Mutating an antibody against a bacterial sulfur carrier protein

The surface this antibody Fv covers is made of strands, loops and a short helix, with acidic, polar and hydrophobic side chains. It belongs to the target, a bacterial molybdopterin synthase sulfur carrier subunit. The structures and binding effects described here, however plausible, are computed and not measured.

Target sequence: MPIKIEIPTPMREITAGASHVTVTGSTVKEALADLVRQYPAIEVKLFNDGKLRQYINIFLNDEDIRYLDDLDTQVKDGELVALIPAVSGG

Starting antibody: VH: EVQLQQSGAELVKPGASVKLSCTASGFKFRYDYAHWVKQRPEQGLEWIGRIKLGTGRTKYDPKFQGKATITADTSSNSAYLQLSSLTSEDTAVYYCSRGTGKISFEYWGQGTLVTVSA VL: DIQMTQSPSSLSASLGGKVTITCKASQDVNSYLAWYQHKPGKGPRLLIHYASTLQPGIPSRFSGSGSGRDYSFSISNLEPEDIATYYCLQDSKTSTFGGGTKLEIK

Numbering is sequential along each chain. Antibody residues are marked heavy or light, and unmarked residues belong to the target. Each trial mutates the template, the best design so far, and is judged against it.

1. Q: What happens with heavy Y to R at position 33, K to S at position 102 and E to Y at position 106? A: The set is computed to be strongly unfavorable, and no reliable complex emerges. In the template, heavy Y33 (CDR-H1) hydrogen-bonds to E63 and the D64 backbone and lies against Y67, while heavy K102 (CDR-H3) bonds to the I56 backbone. Losing either could be costly.

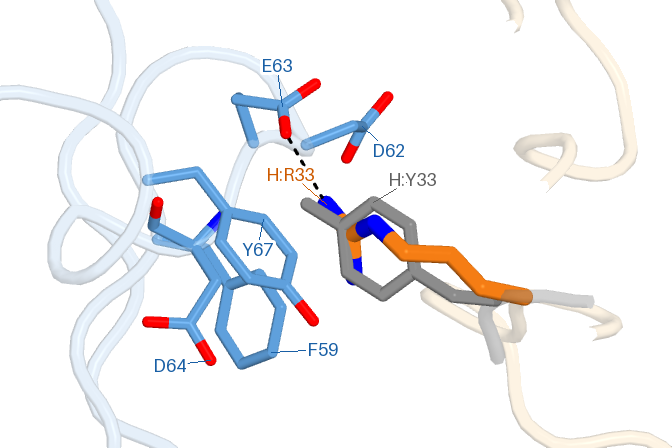
Heavy Y to R at position 33 near E63, D64 and Y67, with the old side chain gray, the new one orange and target residues blue. Dashes in these pictures mark polar contacts in a single prediction; only those that persist from model to model count as bonds in the text.

2. Q: How do heavy Y to W at position 33 and T to V at position 55 fare with light S to A at position 92? A: They are computed to be highly unfavorable, again leaving no trustworthy model. Heavy T55 and light S92 only graze the target, so suspicion falls on heavy position 33, where tryptophan is bulkier and lacks tyrosine's hydroxyl.

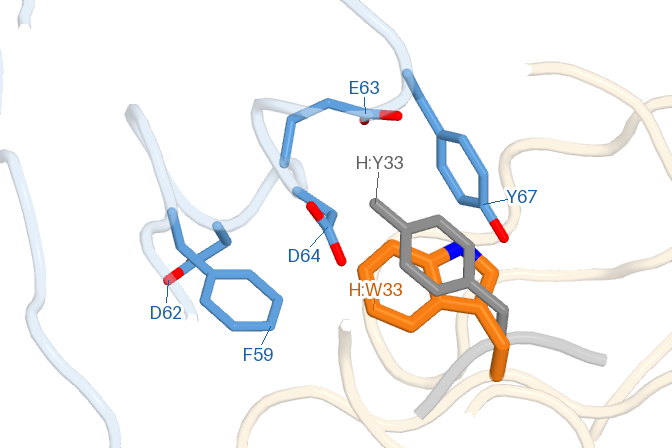
Heavy Y to W at position 33, with E63, D64 and Y67.

3. Q: What about heavy K to S at position 52 and I to L at position 103, with light S to N at position 31 and S to T at position 92? A: This combination is computed to be favorable and becomes the template. In CDR-H2, heavy S52 trades lysine's contacts with F59 and the D62 backbone for a hydrogen bond to E63, which heavy T55 now bonds to as well. A shorter side chain may let this loop settle closer. Heavy L103 rests against S88, while the light mutations make little or no contact.

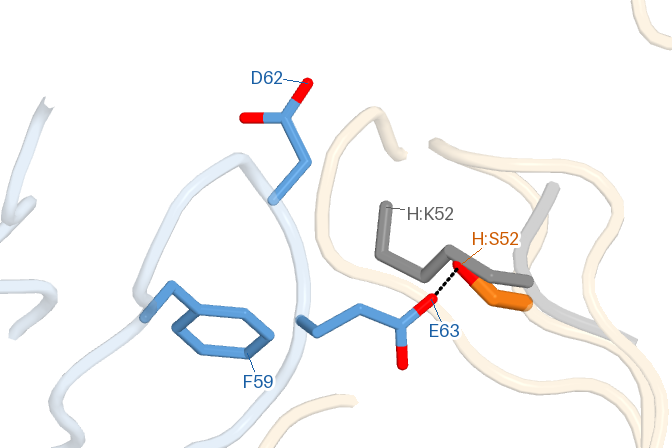
Heavy K to S at position 52, with F59, D62 and E63.

4. Q: What follows from heavy Y to P at position 31, R to E at position 57 and Y to P at position 107? A: The result is computed to be strongly unfavorable, with no dependable binding geometry. Heavy Y31 in the template covers hydrophobic F59, A82 and I84, and heavy Y107 contacts G89. Prolines remove both aromatic rings and constrain the backbone, while the new glutamate may be repelled by E63.

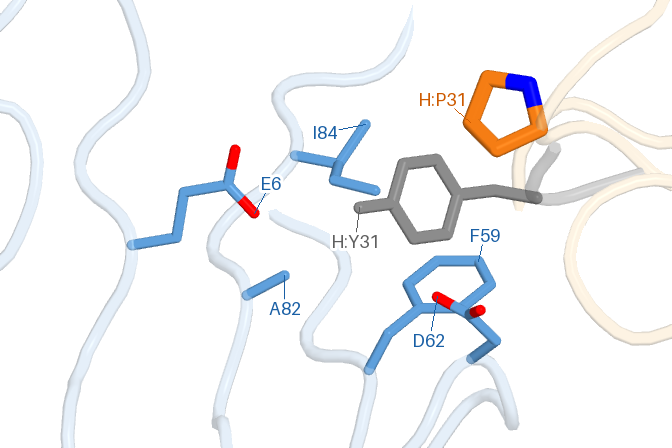
Heavy Y to P at position 31, with E6, F59, A82 and I84.

5. Q: Suppose the heavy chain takes R to Y at position 30, Y to L at position 31 and K to Y at position 102? A: Together these are computed to be unfavorable. Heavy Y30 loses arginine's salt bridge to D62, and heavy L31 keeps F59 but no longer reaches A82 or I84. Heavy Y102 lies against Q54, Y55 and A86 without lysine's hydrogen bonds, suggesting that packing is a poor substitute here.

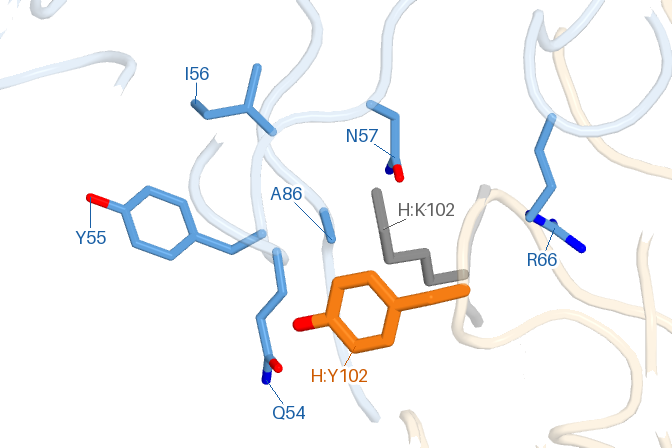
Heavy K to Y at position 102, with Q54, Y55, I56, N57 and A86.

6. Q: What is the effect of heavy F to S at position 29, D to A at position 32 and T to I at position 100? A: It is computed to be favorable, and all three mutations enter the template. Heavy I100 touches F59 as threonine did, and its more hydrophobic side chain may suit that ring better. The other two positions make no lasting contact, and heavy S52 loses its bond to E63, so the contacts leave the gain largely unexplained.

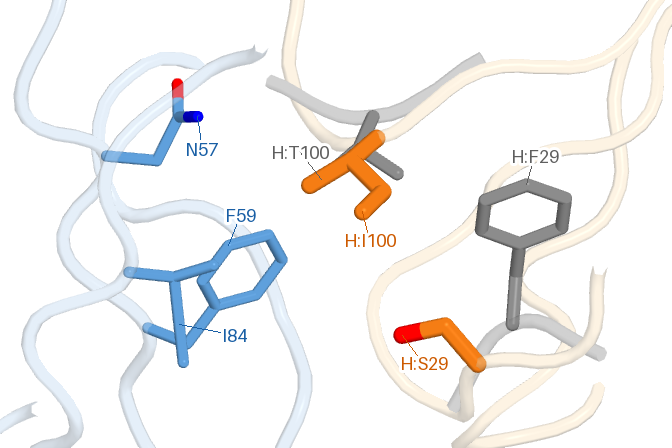
Heavy T to I at position 100 and F to S at position 29, with N57, F59 and I84.

7. Q: How does the design respond to heavy R to Y at position 30 and T to W at position 55, plus light K to Q at position 93? A: The change is computed to be strongly unfavorable. Heavy Y30 still touches D62 but forfeits the salt bridges to it and E6. Heavy W55 gives up threonine's bond to E63, and light Q93 loses contact with L68. New polar contacts to D62 from CDR-H2 apparently do not compensate.

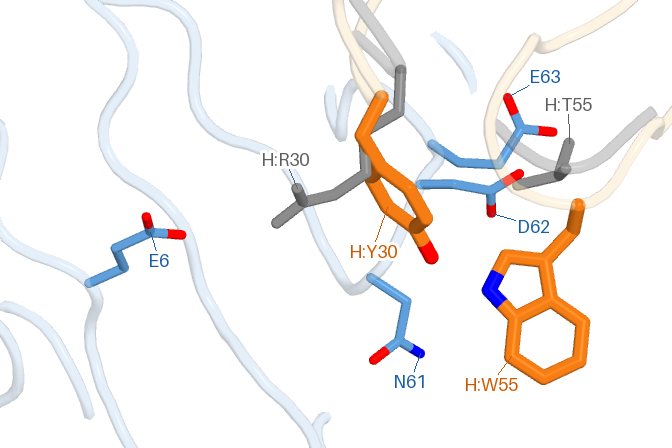
Heavy T to W at position 55 and R to Y at position 30, with E6, D62 and E63.

8. Q: What comes of heavy Y to K at position 31 and K to R at position 102, with light Y to W at position 50 and T to V at position 53? A: An unfavorable change is computed. Heavy K31 adds salt bridges to E6 and D62 while still touching F59, A82 and I84. Heavy R102 bonds around Q54, I56 and N57, whereas this template's lysine sits by D64 and R66. Light W50 gains a bond to Q54, which light V53 only brushes. These contacts do not explain the loss, though a flexible lysine may cover F59 less well than a ring.

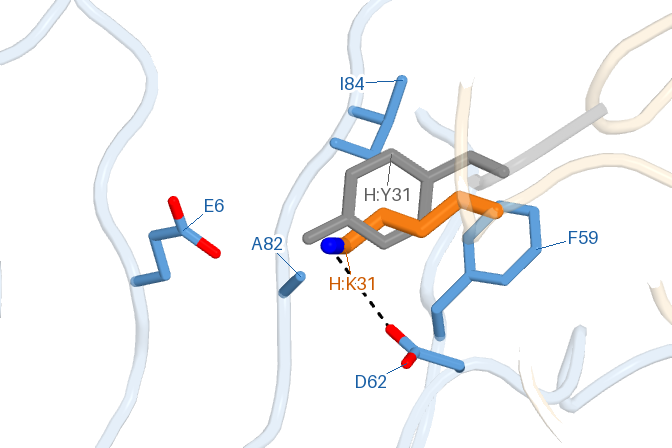
Heavy Y to K at position 31, with E6, F59, D62, A82 and I84.

9. Q: And heavy K to T at position 28, R to N at position 57 and E to Q at position 106? A: These are computed to be favorable and carry forward as the template. Heavy N57 hydrogen-bonds to E63, where arginine only leaned against it. Heavy Q106 sheds a negative charge and skims S88 and G89, while heavy T28 stays out of contact. The new bond is a plausible contributor, but no mutation is tested alone.

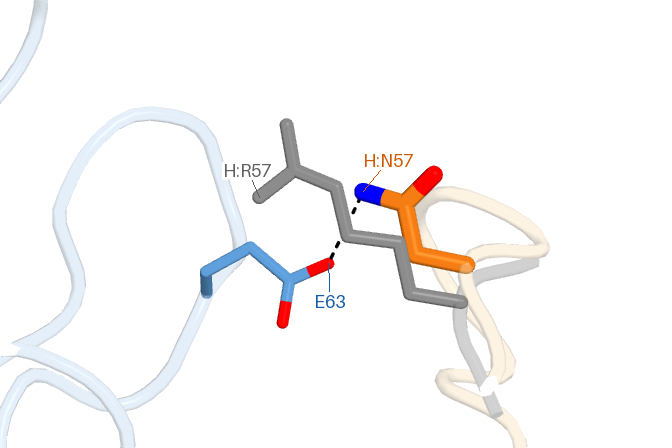
Heavy R to N at position 57, with E63.

10. Q: What do heavy Y to R at position 31, S to A at position 52 and Q to Y at position 106 do? A: Their joint effect is computed to be unfavorable. Heavy R31 pairs with E6 and D62 but loses tyrosine's contact with A82. Heavy A52 remains peripheral, and heavy Y106 makes no stable contact. Charge again seems not to repay the loss of the ring.

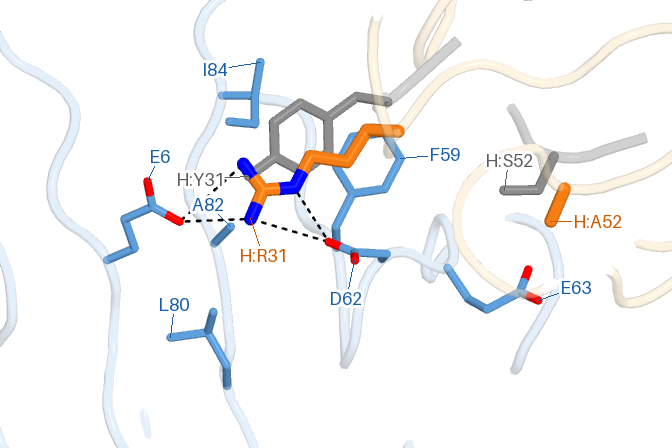
Heavy Y to R at position 31 and S to A at position 52, with E6, F59, D62, E63 and A82.

11. Q: What if heavy S to A at position 52 accompanies three reversions, heavy N to R at position 57, heavy Q to E at position 106 and light N to S at position 31? A: The set is computed to be unfavorable. Heavy R57 forms a salt bridge to E63 in place of asparagine's hydrogen bond, and the other mutated residues hardly meet the target. Heavy K102 shifts from Q54 toward R66, and heavy G101 loses its backbone bond to R66. That rearrangement may outweigh the salt bridge.

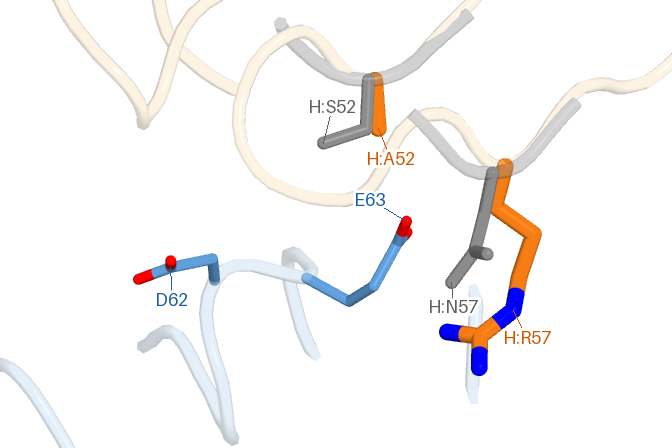
Heavy N to R at position 57 and S to A at position 52, with D62 and E63.

12. Q: How do heavy S to Q at position 52, K to S at position 102 and L to T at position 103 compare? A: They are computed to be highly unfavorable. Heavy S102 loses lysine's hydrogen bonds to Q54, I56 and N57, probably for lack of reach, and heavy T103 lets go of S88. Heavy Q52 bonds to the D62 backbone but may crowd heavy T55, which stops packing against D62 and E63.

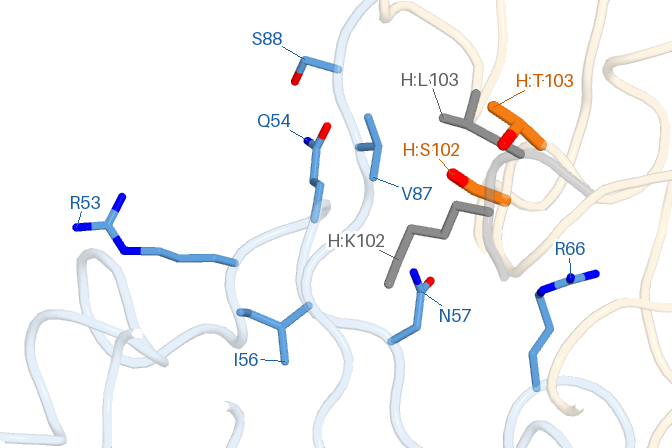
Heavy K to S at position 102 and L to T at position 103, with Q54, I56, N57 and S88.

13. Q: What results from heavy T to S at position 55, I to K at position 100 and L to Y at position 103, with light P to F at position 56? A: The outcome is computed to be unfavorable. Heavy S55 keeps the bond to E63 but, lacking threonine's methyl, loses its packing. Heavy K100 abandons F59, and heavy Y103 touches A86 instead of S88. New contacts from light F56 to G89 and G90 seem insufficient to offset these losses.

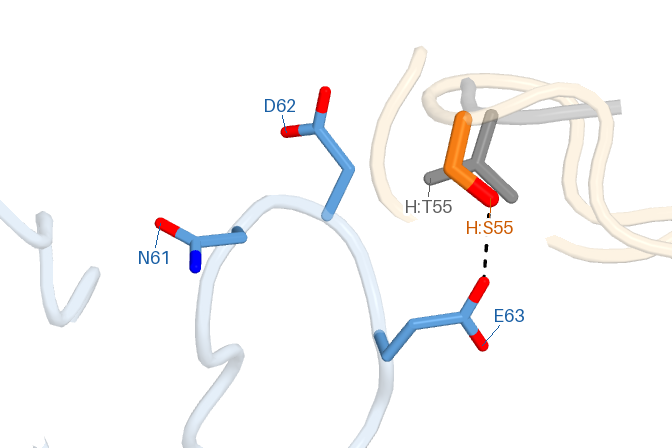
Heavy T to S at position 55, with N61, D62 and E63.

14. Q: What about heavy Y to R at position 31, S to G at position 52 and Y to S at position 107? A: This too is computed to be unfavorable. Heavy R31 bridges to E6 and D62 but leaves both A82 and I84. Heavy G52 and heavy S107 lose their predecessors' faint contacts, and heavy N57 no longer bonds to E63. Reduced hydrophobic coverage may account for part of the cost.

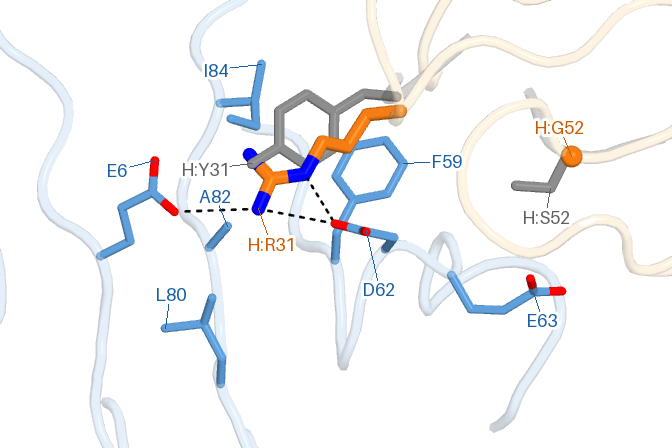
Heavy Y to R at position 31 and S to G at position 52, with E6, F59, D62, E63 and I84.

15. Q: What happens when CDR-H3 takes heavy G to N at position 101, K to M at position 102 and L to G at position 103? A: A strongly unfavorable effect is computed. Heavy N101 contacts A86 and V87, and the backbone bond to R66 passes from glycine to heavy M102. Methionine has length but lacks lysine's hydrogen-bonding amine. Heavy G103 loses S88 and heavy I100 loses F59, suggesting that the whole loop is reseated.

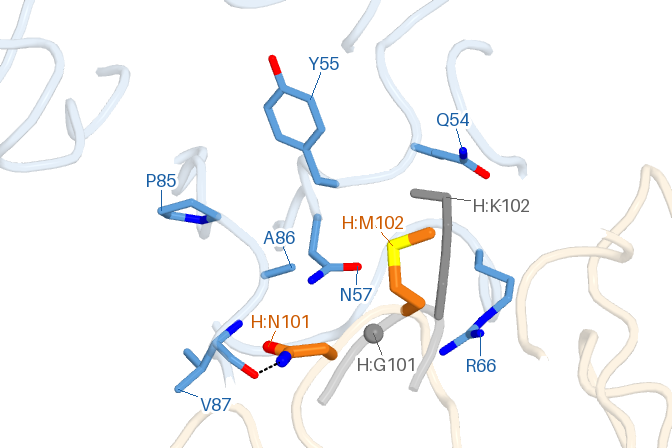
Heavy K to M at position 102 and G to N at position 101, with Q54, N57, R66, A86 and V87.

16. Q: How do heavy Y to H at position 33 and K to A at position 102 fare with light N to D at position 30 and Q to H at position 55? A: They are computed to be highly unfavorable. Heavy H33 still touches Y67 but loses the bonds to E63 and D64, and heavy A102 keeps only its backbone bond to N57. Light D30 replaces a hydrogen bond to D70 with a likely repulsion, and light H55 loses a marginal contact with S88.

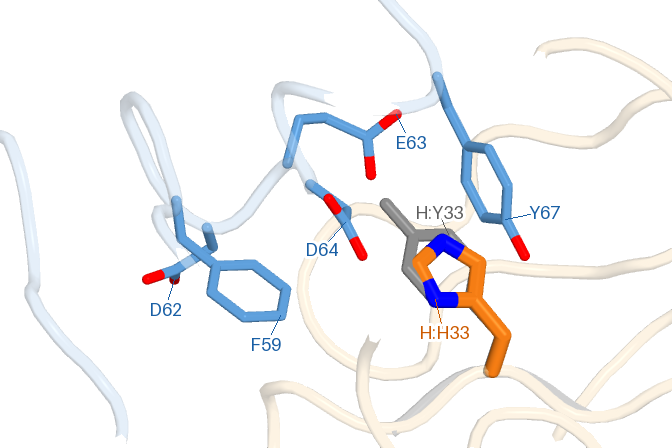
Heavy Y to H at position 33, with E63, D64 and Y67.

The best design is the template from trial 9, which also carries the mutations of trials 3 and 6. It is computed to be far more favorable than the start, with a confidently predicted interface.

Final antibody: VH: EVQLQQSGAELVKPGASVKLSCTASGFTSRYAYAHWVKQRPEQGLEWIGRISLGTGNTKYDPKFQGKATITADTSSNSAYLQLSSLTSEDTAVYYCSRGIGKLSFQYWGQGTLVTVSA VL: DIQMTQSPSSLSASLGGKVTITCKASQDVNNYLAWYQHKPGKGPRLLIHYASTLQPGIPSRFSGSGSGRDYSFSISNLEPEDIATYYCLQDTKTSTFGGGTKLEIK

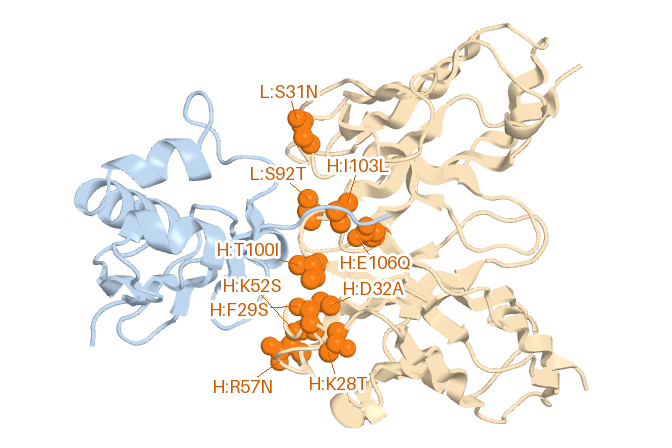
The final complex, with the target pale blue, the antibody pale orange and side chains that differ from the start as orange spheres.

Because mutations always come in groups, each position's preferences are inferences. The predictions favor tyrosine at heavy position 31 over F59, A82 and I84, with hydrophobic heavy I100 alongside. They favor tyrosine at heavy position 33 to reach E63, D64 and Y67, and lysine at heavy position 102 to bond with Q54, I56 and N57, flanked by heavy G101 and heavy L103. Around D62 and E63, they favor compact polar residues, heavy S52, heavy T55 and heavy N57, with heavy R30 pairing with E6 and D62. On the helix, the modelled interface uses light D91 against R66 and Y67, light K93 against D69, and neutral hydrogen-bond donors, light N30 and light Y32, against D70.

The predictions argue against replacing heavy Y31, heavy Y33 or heavy K102, adding bulk at heavy positions 52 and 55, and placing acids beside E63 or D70. Despite this surface's acidity, they do not reward extra salt bridges that come at the expense of existing packing and hydrogen bonds.